# Swaps in a minibinder against chloroplast acyl carrier protein I

The target was chloroplast acyl carrier protein I from Pentapetalae.

Target sequence: AKKETIDKVSDIVKEKLALGADVVVTADSEFSKLGADSLDTVEIVMNLEEEFGINVDEDKAQDISTIQQAADVIEGLLEKKA

Starting binder: NNMSGASDGERAARVRKLFRRIAIVIRKKMKADDDEGISPDFMKKAIKLLKKYAPDLSDEELYELLMELVNQ

Predicted complex (target, then binder):
Amino acid sequence: AKKETIDKVSDIVKEKLALGADVVVTADSEFSKLGADSLDTVEIVMNLEEEFGINVDEDKAQDISTIQQAADVIEGLLEKKA
Amino acid sequence: NNMSGASDGERAARVRKLFRRIAIVIRKKMKADDDEGISPDFMKKAIKLLKKYAPDLSDEELYELLMELVNQ
Repeated sequence: AKKETIDKVSDIVKEKLALGADVVVTADSEFSKLGADSLDTVEIVMNLEEEFGINVDEDKAQDISTIQQAADVIEGLLEKKA
Repeated sequence: NNMSGASDGERAARVRKLFRRIAIVIRKKMKADDDEGISPDFMKKAIKLLKKYAPDLSDEELYELLMELVNQ
């Protein structure tokens, strides 16, 4: 995925999980290892959908585990909307 | 007359999506567990999340709607 998309996803995740400024988030970071439970992940996806103007299938949202995976899904959906 | 207009419609659609996604999580937990079920702490967090998006519904109403969807 593009760096811009990864950066936007990272910012939303940091904001939702209230991570401190010293917490390093990379494309390979897993949501669960950052402290997200399954409900946190649902809300993150809802926020991402609003930010990017996309719709992620309800059951597919559970397949998103890392920043990179989220960014790749987002870019794929944005390509179809163009 | 639509009592709250288009913004209520958009919010309602977003709330229904949230309900469905939480119900999917609950169903997966129920399939994975023997008799443990869904913890009170999980349900409290789920209701709190739903309340953020539907503040005009009571906690009891949110719980009832969620469990109706889970039991479909």

All structures and changes in binding were predictions, not measurements.

Candidate 1. With Arg14→Glu, Lys28→Pro and Lys52→Pro, the binder was predicted to bind far less avidly. Arg14 and Lys52 had formed salt bridges with target Glu50 and Glu43, respectively, and both were lost. An acid facing Glu50 and a proline in each of two helices were all plausible causes. The starting design remained the parent.

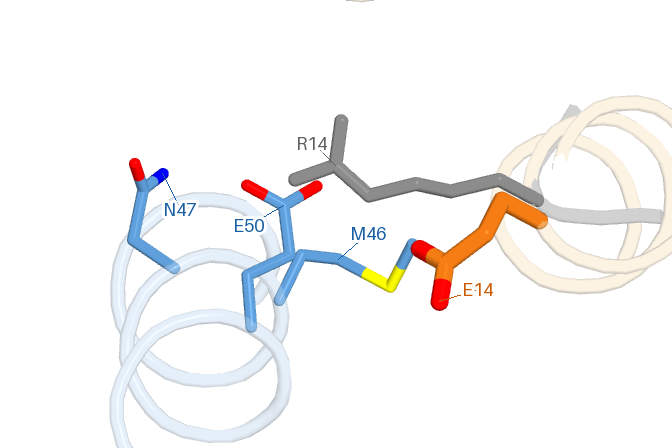
Arg14→Glu, with the old side chain gray, the new one orange, and target Met46, Asn47 and Glu50 blue. Dashes in these pictures mark polar contacts in a single prediction; the text follows the consensus of the predictions, so the two can differ.

Candidate 2. Arg14→Asp, Arg21→Asn, Lys29→His and Tyr53→Arg left the binder with weaker predicted binding. Asp14 lost the bridge to target Glu50, although Arg53 made one instead. Asn21, probably too short, lost the arginine's salt bridge to target Glu49 and its hydrogen bond to the target's Val56 backbone.

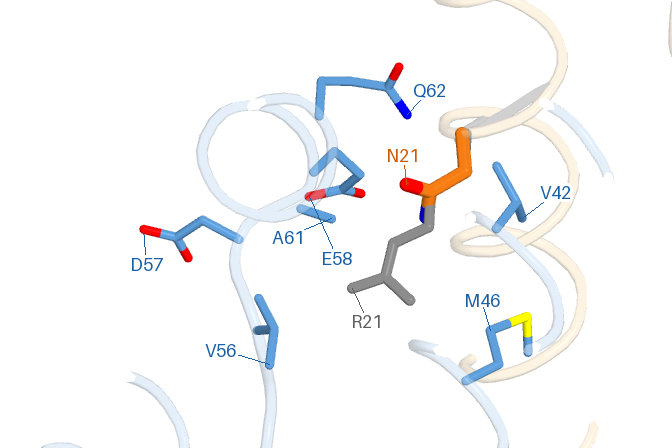
Arg21→Asn near target Val42, Met46, Val56 and Glu58.

Candidate 3. Predicted affinity for the Arg14→Met, Gly37→Gln, Glu64→Asn and Leu65→Arg variant stayed about the same. Met14 gave up the salt bridge but still lay against target Met46 and Glu50, suggesting that packing supplied much of this position's value. The other swaps were outside the interface, and the parent was kept.

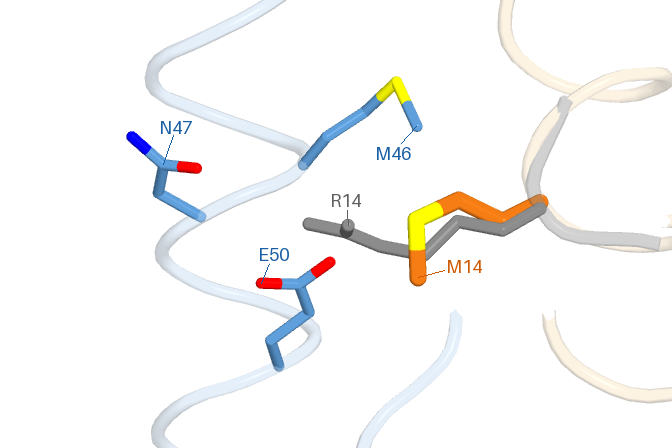
Arg14→Met beside target Met46, Asn47 and Glu50.

Candidate 4. Arg20→Tyr, Val25→Leu, Phe42→Ile and Lys52→His were assessed, and the verdict was a predicted loss. Positions 20 and 52 lost their bridges to target Glu58 and Glu43, and Ile42 only grazed target Leu39. New contacts from Leu25 to target Leu39 and from Arg21 to target Glu58 apparently did not compensate.

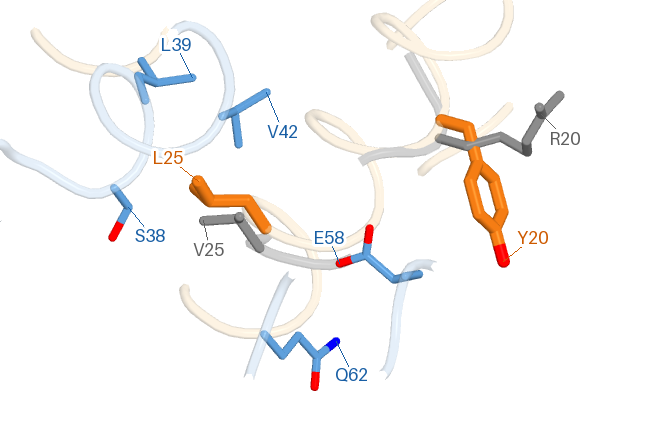
Val25→Leu and Arg20→Tyr with target Ser38, Leu39 and Glu58.

Candidate 5. Relative to the parent, Ala13→Arg, Ile24→Arg and Asp41→Ala were predicted to favor complex formation. Ile24 had rested against target Glu58, whereas Arg24 formed a salt bridge with target Asp59 and a hydrogen bond with target Gln62. A long cation plausibly suited this acidic patch. Positions 13 and 41 made no lasting contact, but all three swaps added net positive charge opposite an acidic target, so any could have helped. This candidate became the parent.

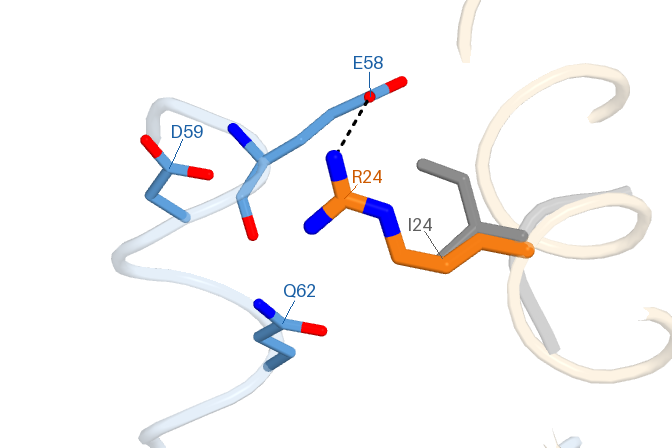
Ile24→Arg near target Glu58, Asp59 and Gln62.

Candidate 6. With Lys17→Arg, Arg21→Val and Val25→Ala, the binder was expected to bind much less avidly. Val21 still met target Val42 but no longer reached the target's Met46, Glu49 or Val56, and Ala25 scarcely met target Ser38. Arg17 kept the Glu49 bridge and took over the backbone hydrogen bond, seemingly too little to offset the shortened side chains.

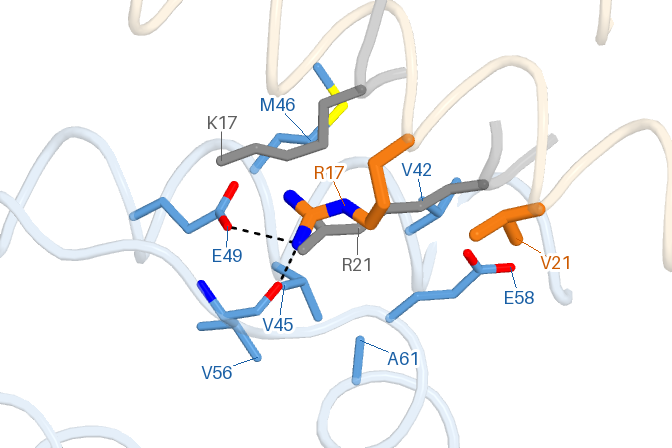
Lys17→Arg and Arg21→Val among target Val42, Met46, Glu49 and Val56.

Candidate 7. Phe19→Ile, Lys28→Met, Leu49→Ile and Glu61→Gln left the modelled binding looser. Ile49 added contact with target Leu39, but binder Lys17 and Arg21 both slipped off target Met46. Phe19 had no steady target contact, so replacing it may have disturbed the binder's own packing. The contacts singled out no cause.

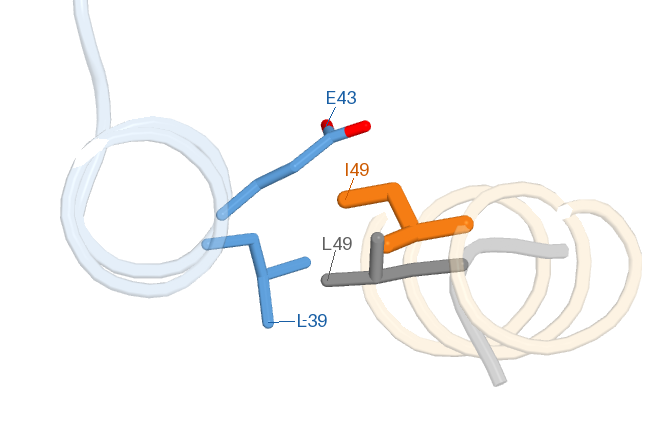
Leu49→Ile beside target Leu39 and Glu43.

Candidate 8. Predicted affinity for the Arg14→Tyr, Ala46→Ser and Tyr53→Leu variant went down. Tyr53 had rested on target Met46 and hydrogen-bonded to target Asn47, and leucine did neither. Tyr14 kept packing but had no salt bridge, while polar Ser46 only brushed the target's hydrophobic Leu39. Binder Lys52 also lost its bridge to target Glu43.

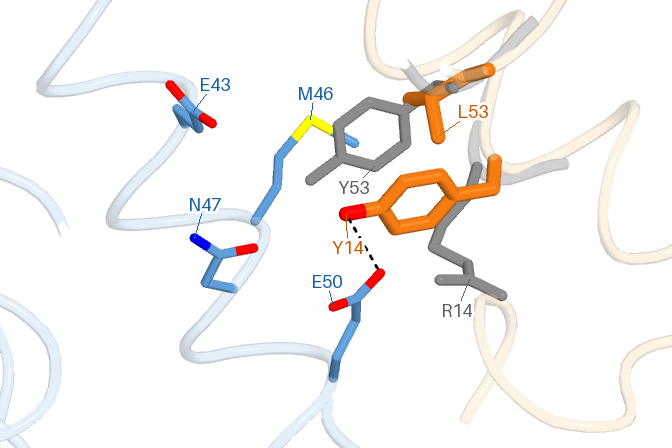
Arg14→Tyr and Tyr53→Leu with target Glu43, Met46, Asn47 and Glu50.

Candidate 9. For Asn1→Ser, Met3→Leu and Leu49→Ile, the computed verdict was roughly neutral. The two loop positions did not engage the target, and Ile49 again touched target Leu39 as well as Glu43. Isoleucine thus seemed tolerated here, pointing to the other swaps as the likelier problem in candidate 7. The parent was retained.

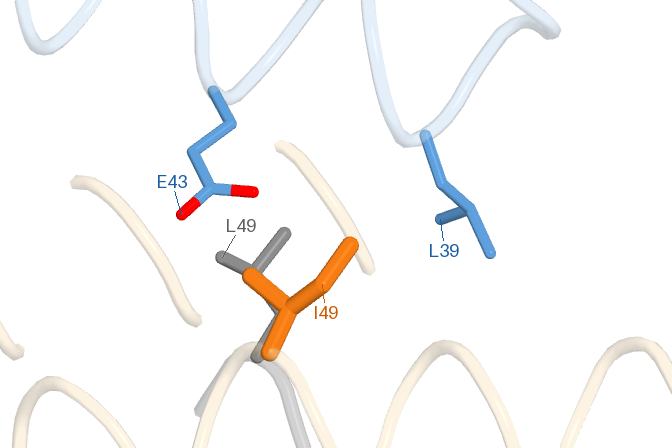
Leu49→Ile with target Leu39 and Glu43.

Candidate 10. Compared with the parent, Leu18→Ile, Phe42→Trp and Tyr53→Asp were predicted to disfavor complex formation. Trp42 stayed on target Leu39 and gained a hydrogen bond to target Ser38. However, Ile18 only skimmed target Met46, and Asp53 lost the tyrosine's contacts. Uncovering that methionine and adding negative charge may have outweighed the new bond.

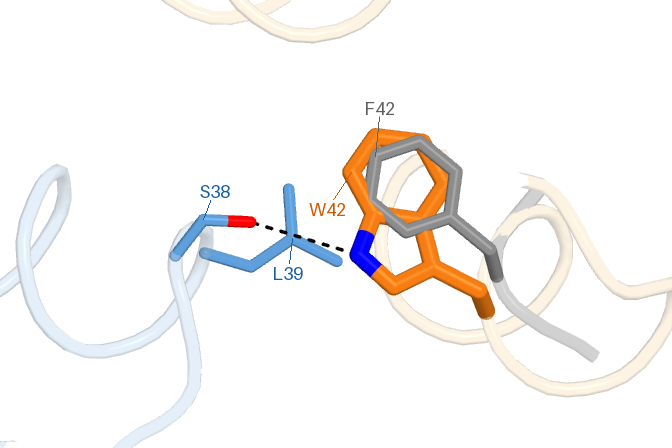
Phe42→Trp beside target Ser38 and Leu39.

Candidate 11. With Val25→Asn, Lys45→Ser and Ala46→Thr, the binder was predicted to hold the target far less avidly. Lys45 had lain along target Leu39 while pairing with target Asp37 and Asp40, and serine had neither the length nor the charge for this. Asn25 also loosened from target Ser38. Thr46 kept its Leu39 contact, making it the least obvious contributor.

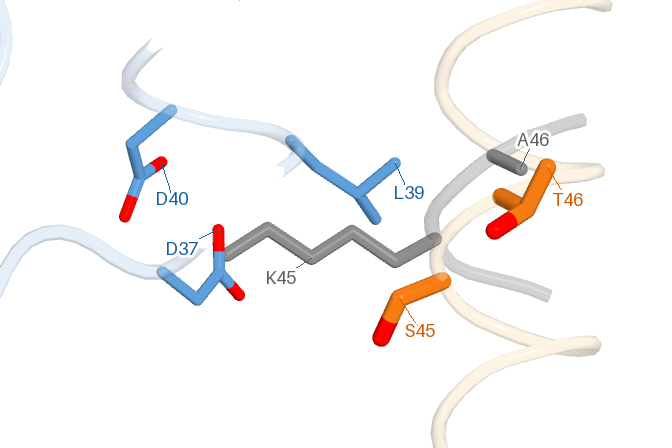
Lys45→Ser and Ala46→Thr near target Asp37, Leu39 and Asp40.

Candidate 12. Leu18→Ile, Arg21→Val, Ile22→Leu and Leu49→Phe left the binder with much weaker expected binding. Val21 again forfeited the polar links to target Glu49 and Val56. Leu22 and Phe49 reached target Val42, but binder Arg24 lost its hydrogen bond to target Gln62, and Val25 left target Ser38. The new hydrophobic contacts appeared a poor exchange.

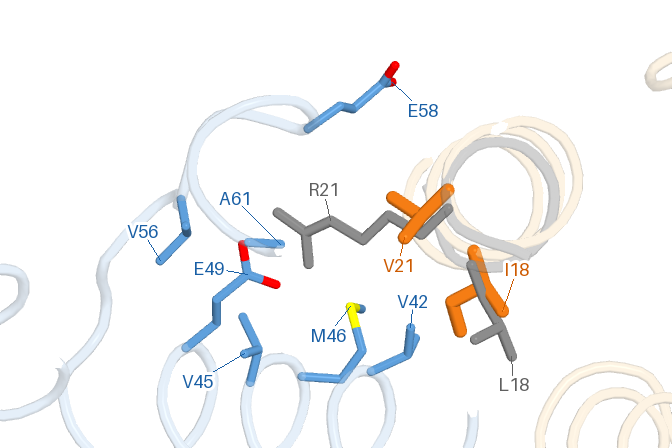
Arg21→Val and Leu18→Ile among target Val42, Met46, Glu49 and Val56.

Candidate 13. Predicted affinity for the Arg21→Lys, Arg24→Glu, Phe42→Tyr and Lys45→Pro variant fell steeply. Lys21 kept only the contact with target Val42, hinting that arginine's forked tip mattered beyond its charge. Glu24 lost the bridge to target Asp59 and put a like charge near target Glu58. Tyr42 left target Leu39, while Pro45 abandoned the target's Asp37 and Asp40 and probably strained its own helix.

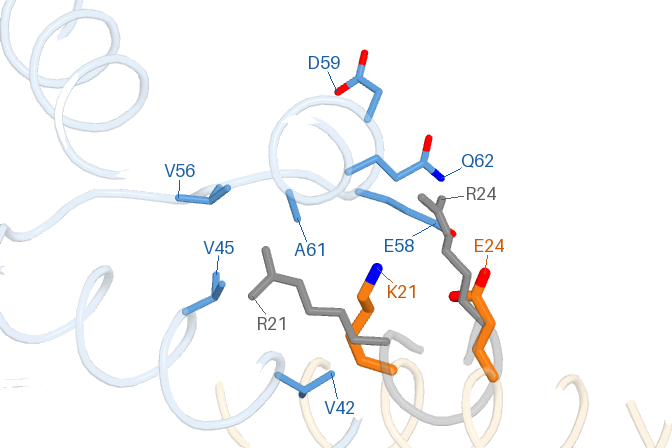
Arg21→Lys and Arg24→Glu with target Val42, Glu58, Asp59 and Gln62.

Candidate 14. Arg20→Tyr, Arg21→Met and Lys45→Ala were assessed, and the verdict was a computed loss. Met21 settled against target Val42 and Val45, a reasonable hydrophobic match. Yet the three swaps removed salt bridges to the target's Glu58, Glu49, Asp37 and Asp40, which likely cost more than that packing returned.

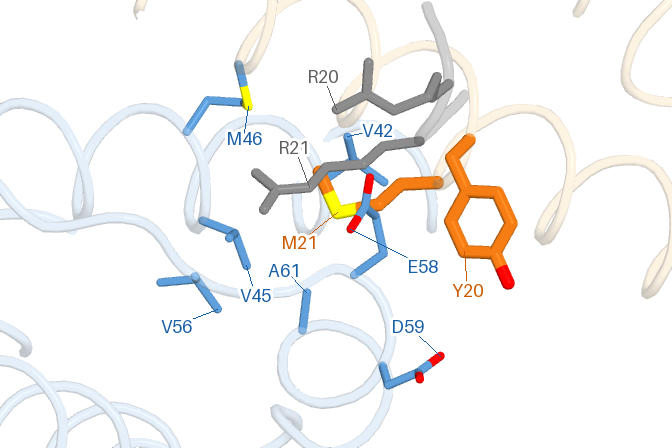
Arg21→Met and Arg20→Tyr near target Val42, Val45 and Glu58.

Candidate 15. Relative to the parent, Arg21→Gln, Leu49→Phe, Lys52→Gln and Tyr53→Met were predicted to strongly disfavor the complex. The neutral glutamines could not keep the salt bridges to target Glu49 and Glu43, and Met53 held neither Met46 nor Asn47 of the target. Phe49 gained contact with target Leu39, apparently to little avail.

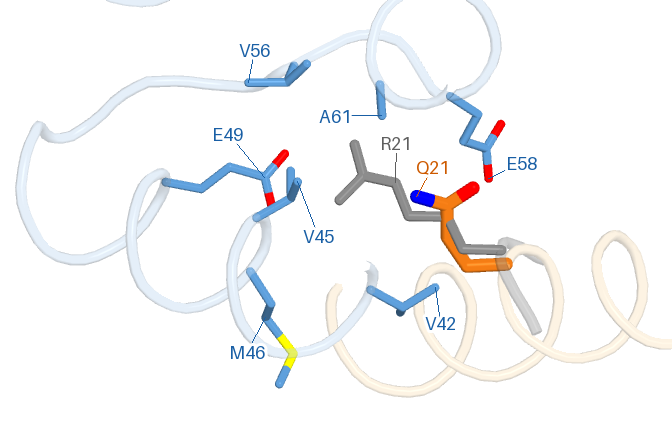
Arg21→Gln among target Val42, Glu49, Val56 and Glu58.

Candidate 16. With Arg14→Lys, Lys17→Leu, Arg24→Lys and Val25→Ile, the binder was expected to bind less avidly. Although still positive, Lys14 and Lys24 missed the arginines' bridges to target Glu50 and Asp59, perhaps through shorter reach. Leu17 lost its polar links to target Glu49 and Asn55, while Ile25 stayed on target Ser38.

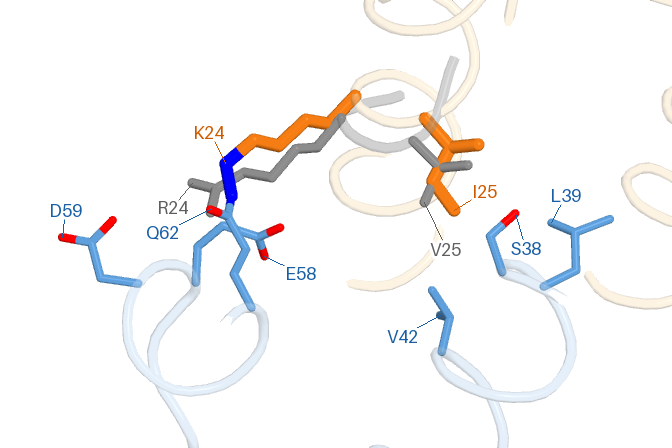
Arg24→Lys and Val25→Ile with target Ser38, Glu58, Asp59 and Gln62.

Candidate 17. Ala6→Met, Lys17→Ala, Met30→Arg and Leu57→Met left the binder with tighter predicted binding. Ala17 gave up the lysine's contacts with target Met46, Glu49 and Asn55, but binder Arg14 picked up a bridge to Glu49. Removing the lysine may have eased crowding among neighboring positive charges. The other swaps made no lasting target contact, so the source of the gain stayed uncertain. All four were kept.

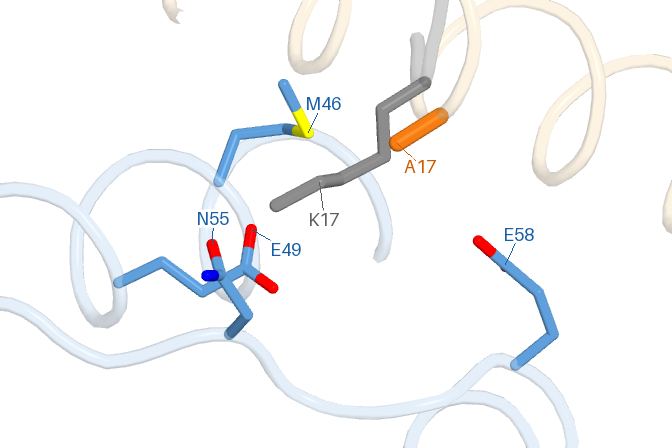
Lys17→Ala near target Met46, Glu49, Asn55 and Glu58.

Candidate 17, which also carried the swaps from candidate 5, was the best overall and was predicted to bind far better than the starting design.

Final binder: NNMSGMSDGERARRVRALFRRIARVIRKKRKADDDEGISPAFMKKAIKLLKKYAPDMSDEELYELLMELVNQ

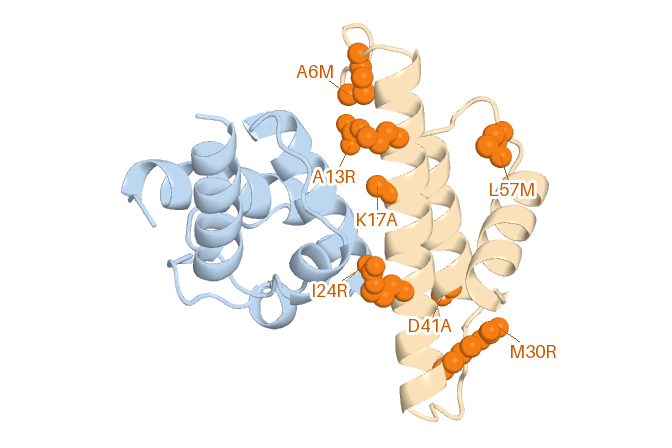
The final complex, with the target pale blue, the binder pale orange and side chains that differ from the start as orange spheres.

Overall, the predictions favored two binder helices that covered the target's hydrophobic Leu39, Val42 and Met46 and met the surrounding acids with long, positive side chains. On the first helix, Arg21 combined packing, salt bridges and a hydrogen bond to the target backbone, and every candidate replacing it fared worse, though always alongside other swaps. Arginine also suited positions 20 and 24, facing target Glu58, Asp59 and Gln62. Position 14 seemed to need a long side chain against target Met46, with arginine or methionine acceptable, while Lys17 appeared dispensable.

On the second helix, the predictions favored Lys45 opposite target Asp37 and Asp40, Lys52 opposite target Glu43, and leucine or isoleucine at 49. Binder Leu18 and Tyr53 covered target Met46, binder Ile22, Phe42 and Ala46 surrounded target Leu39, and binder Val25 met target Ser38. Candidates were disfavored when they put acids at 14, 24 or 53, introduced prolines into the helices, shortened the side chains at 21 or 45, or traded interface arginines for lysines.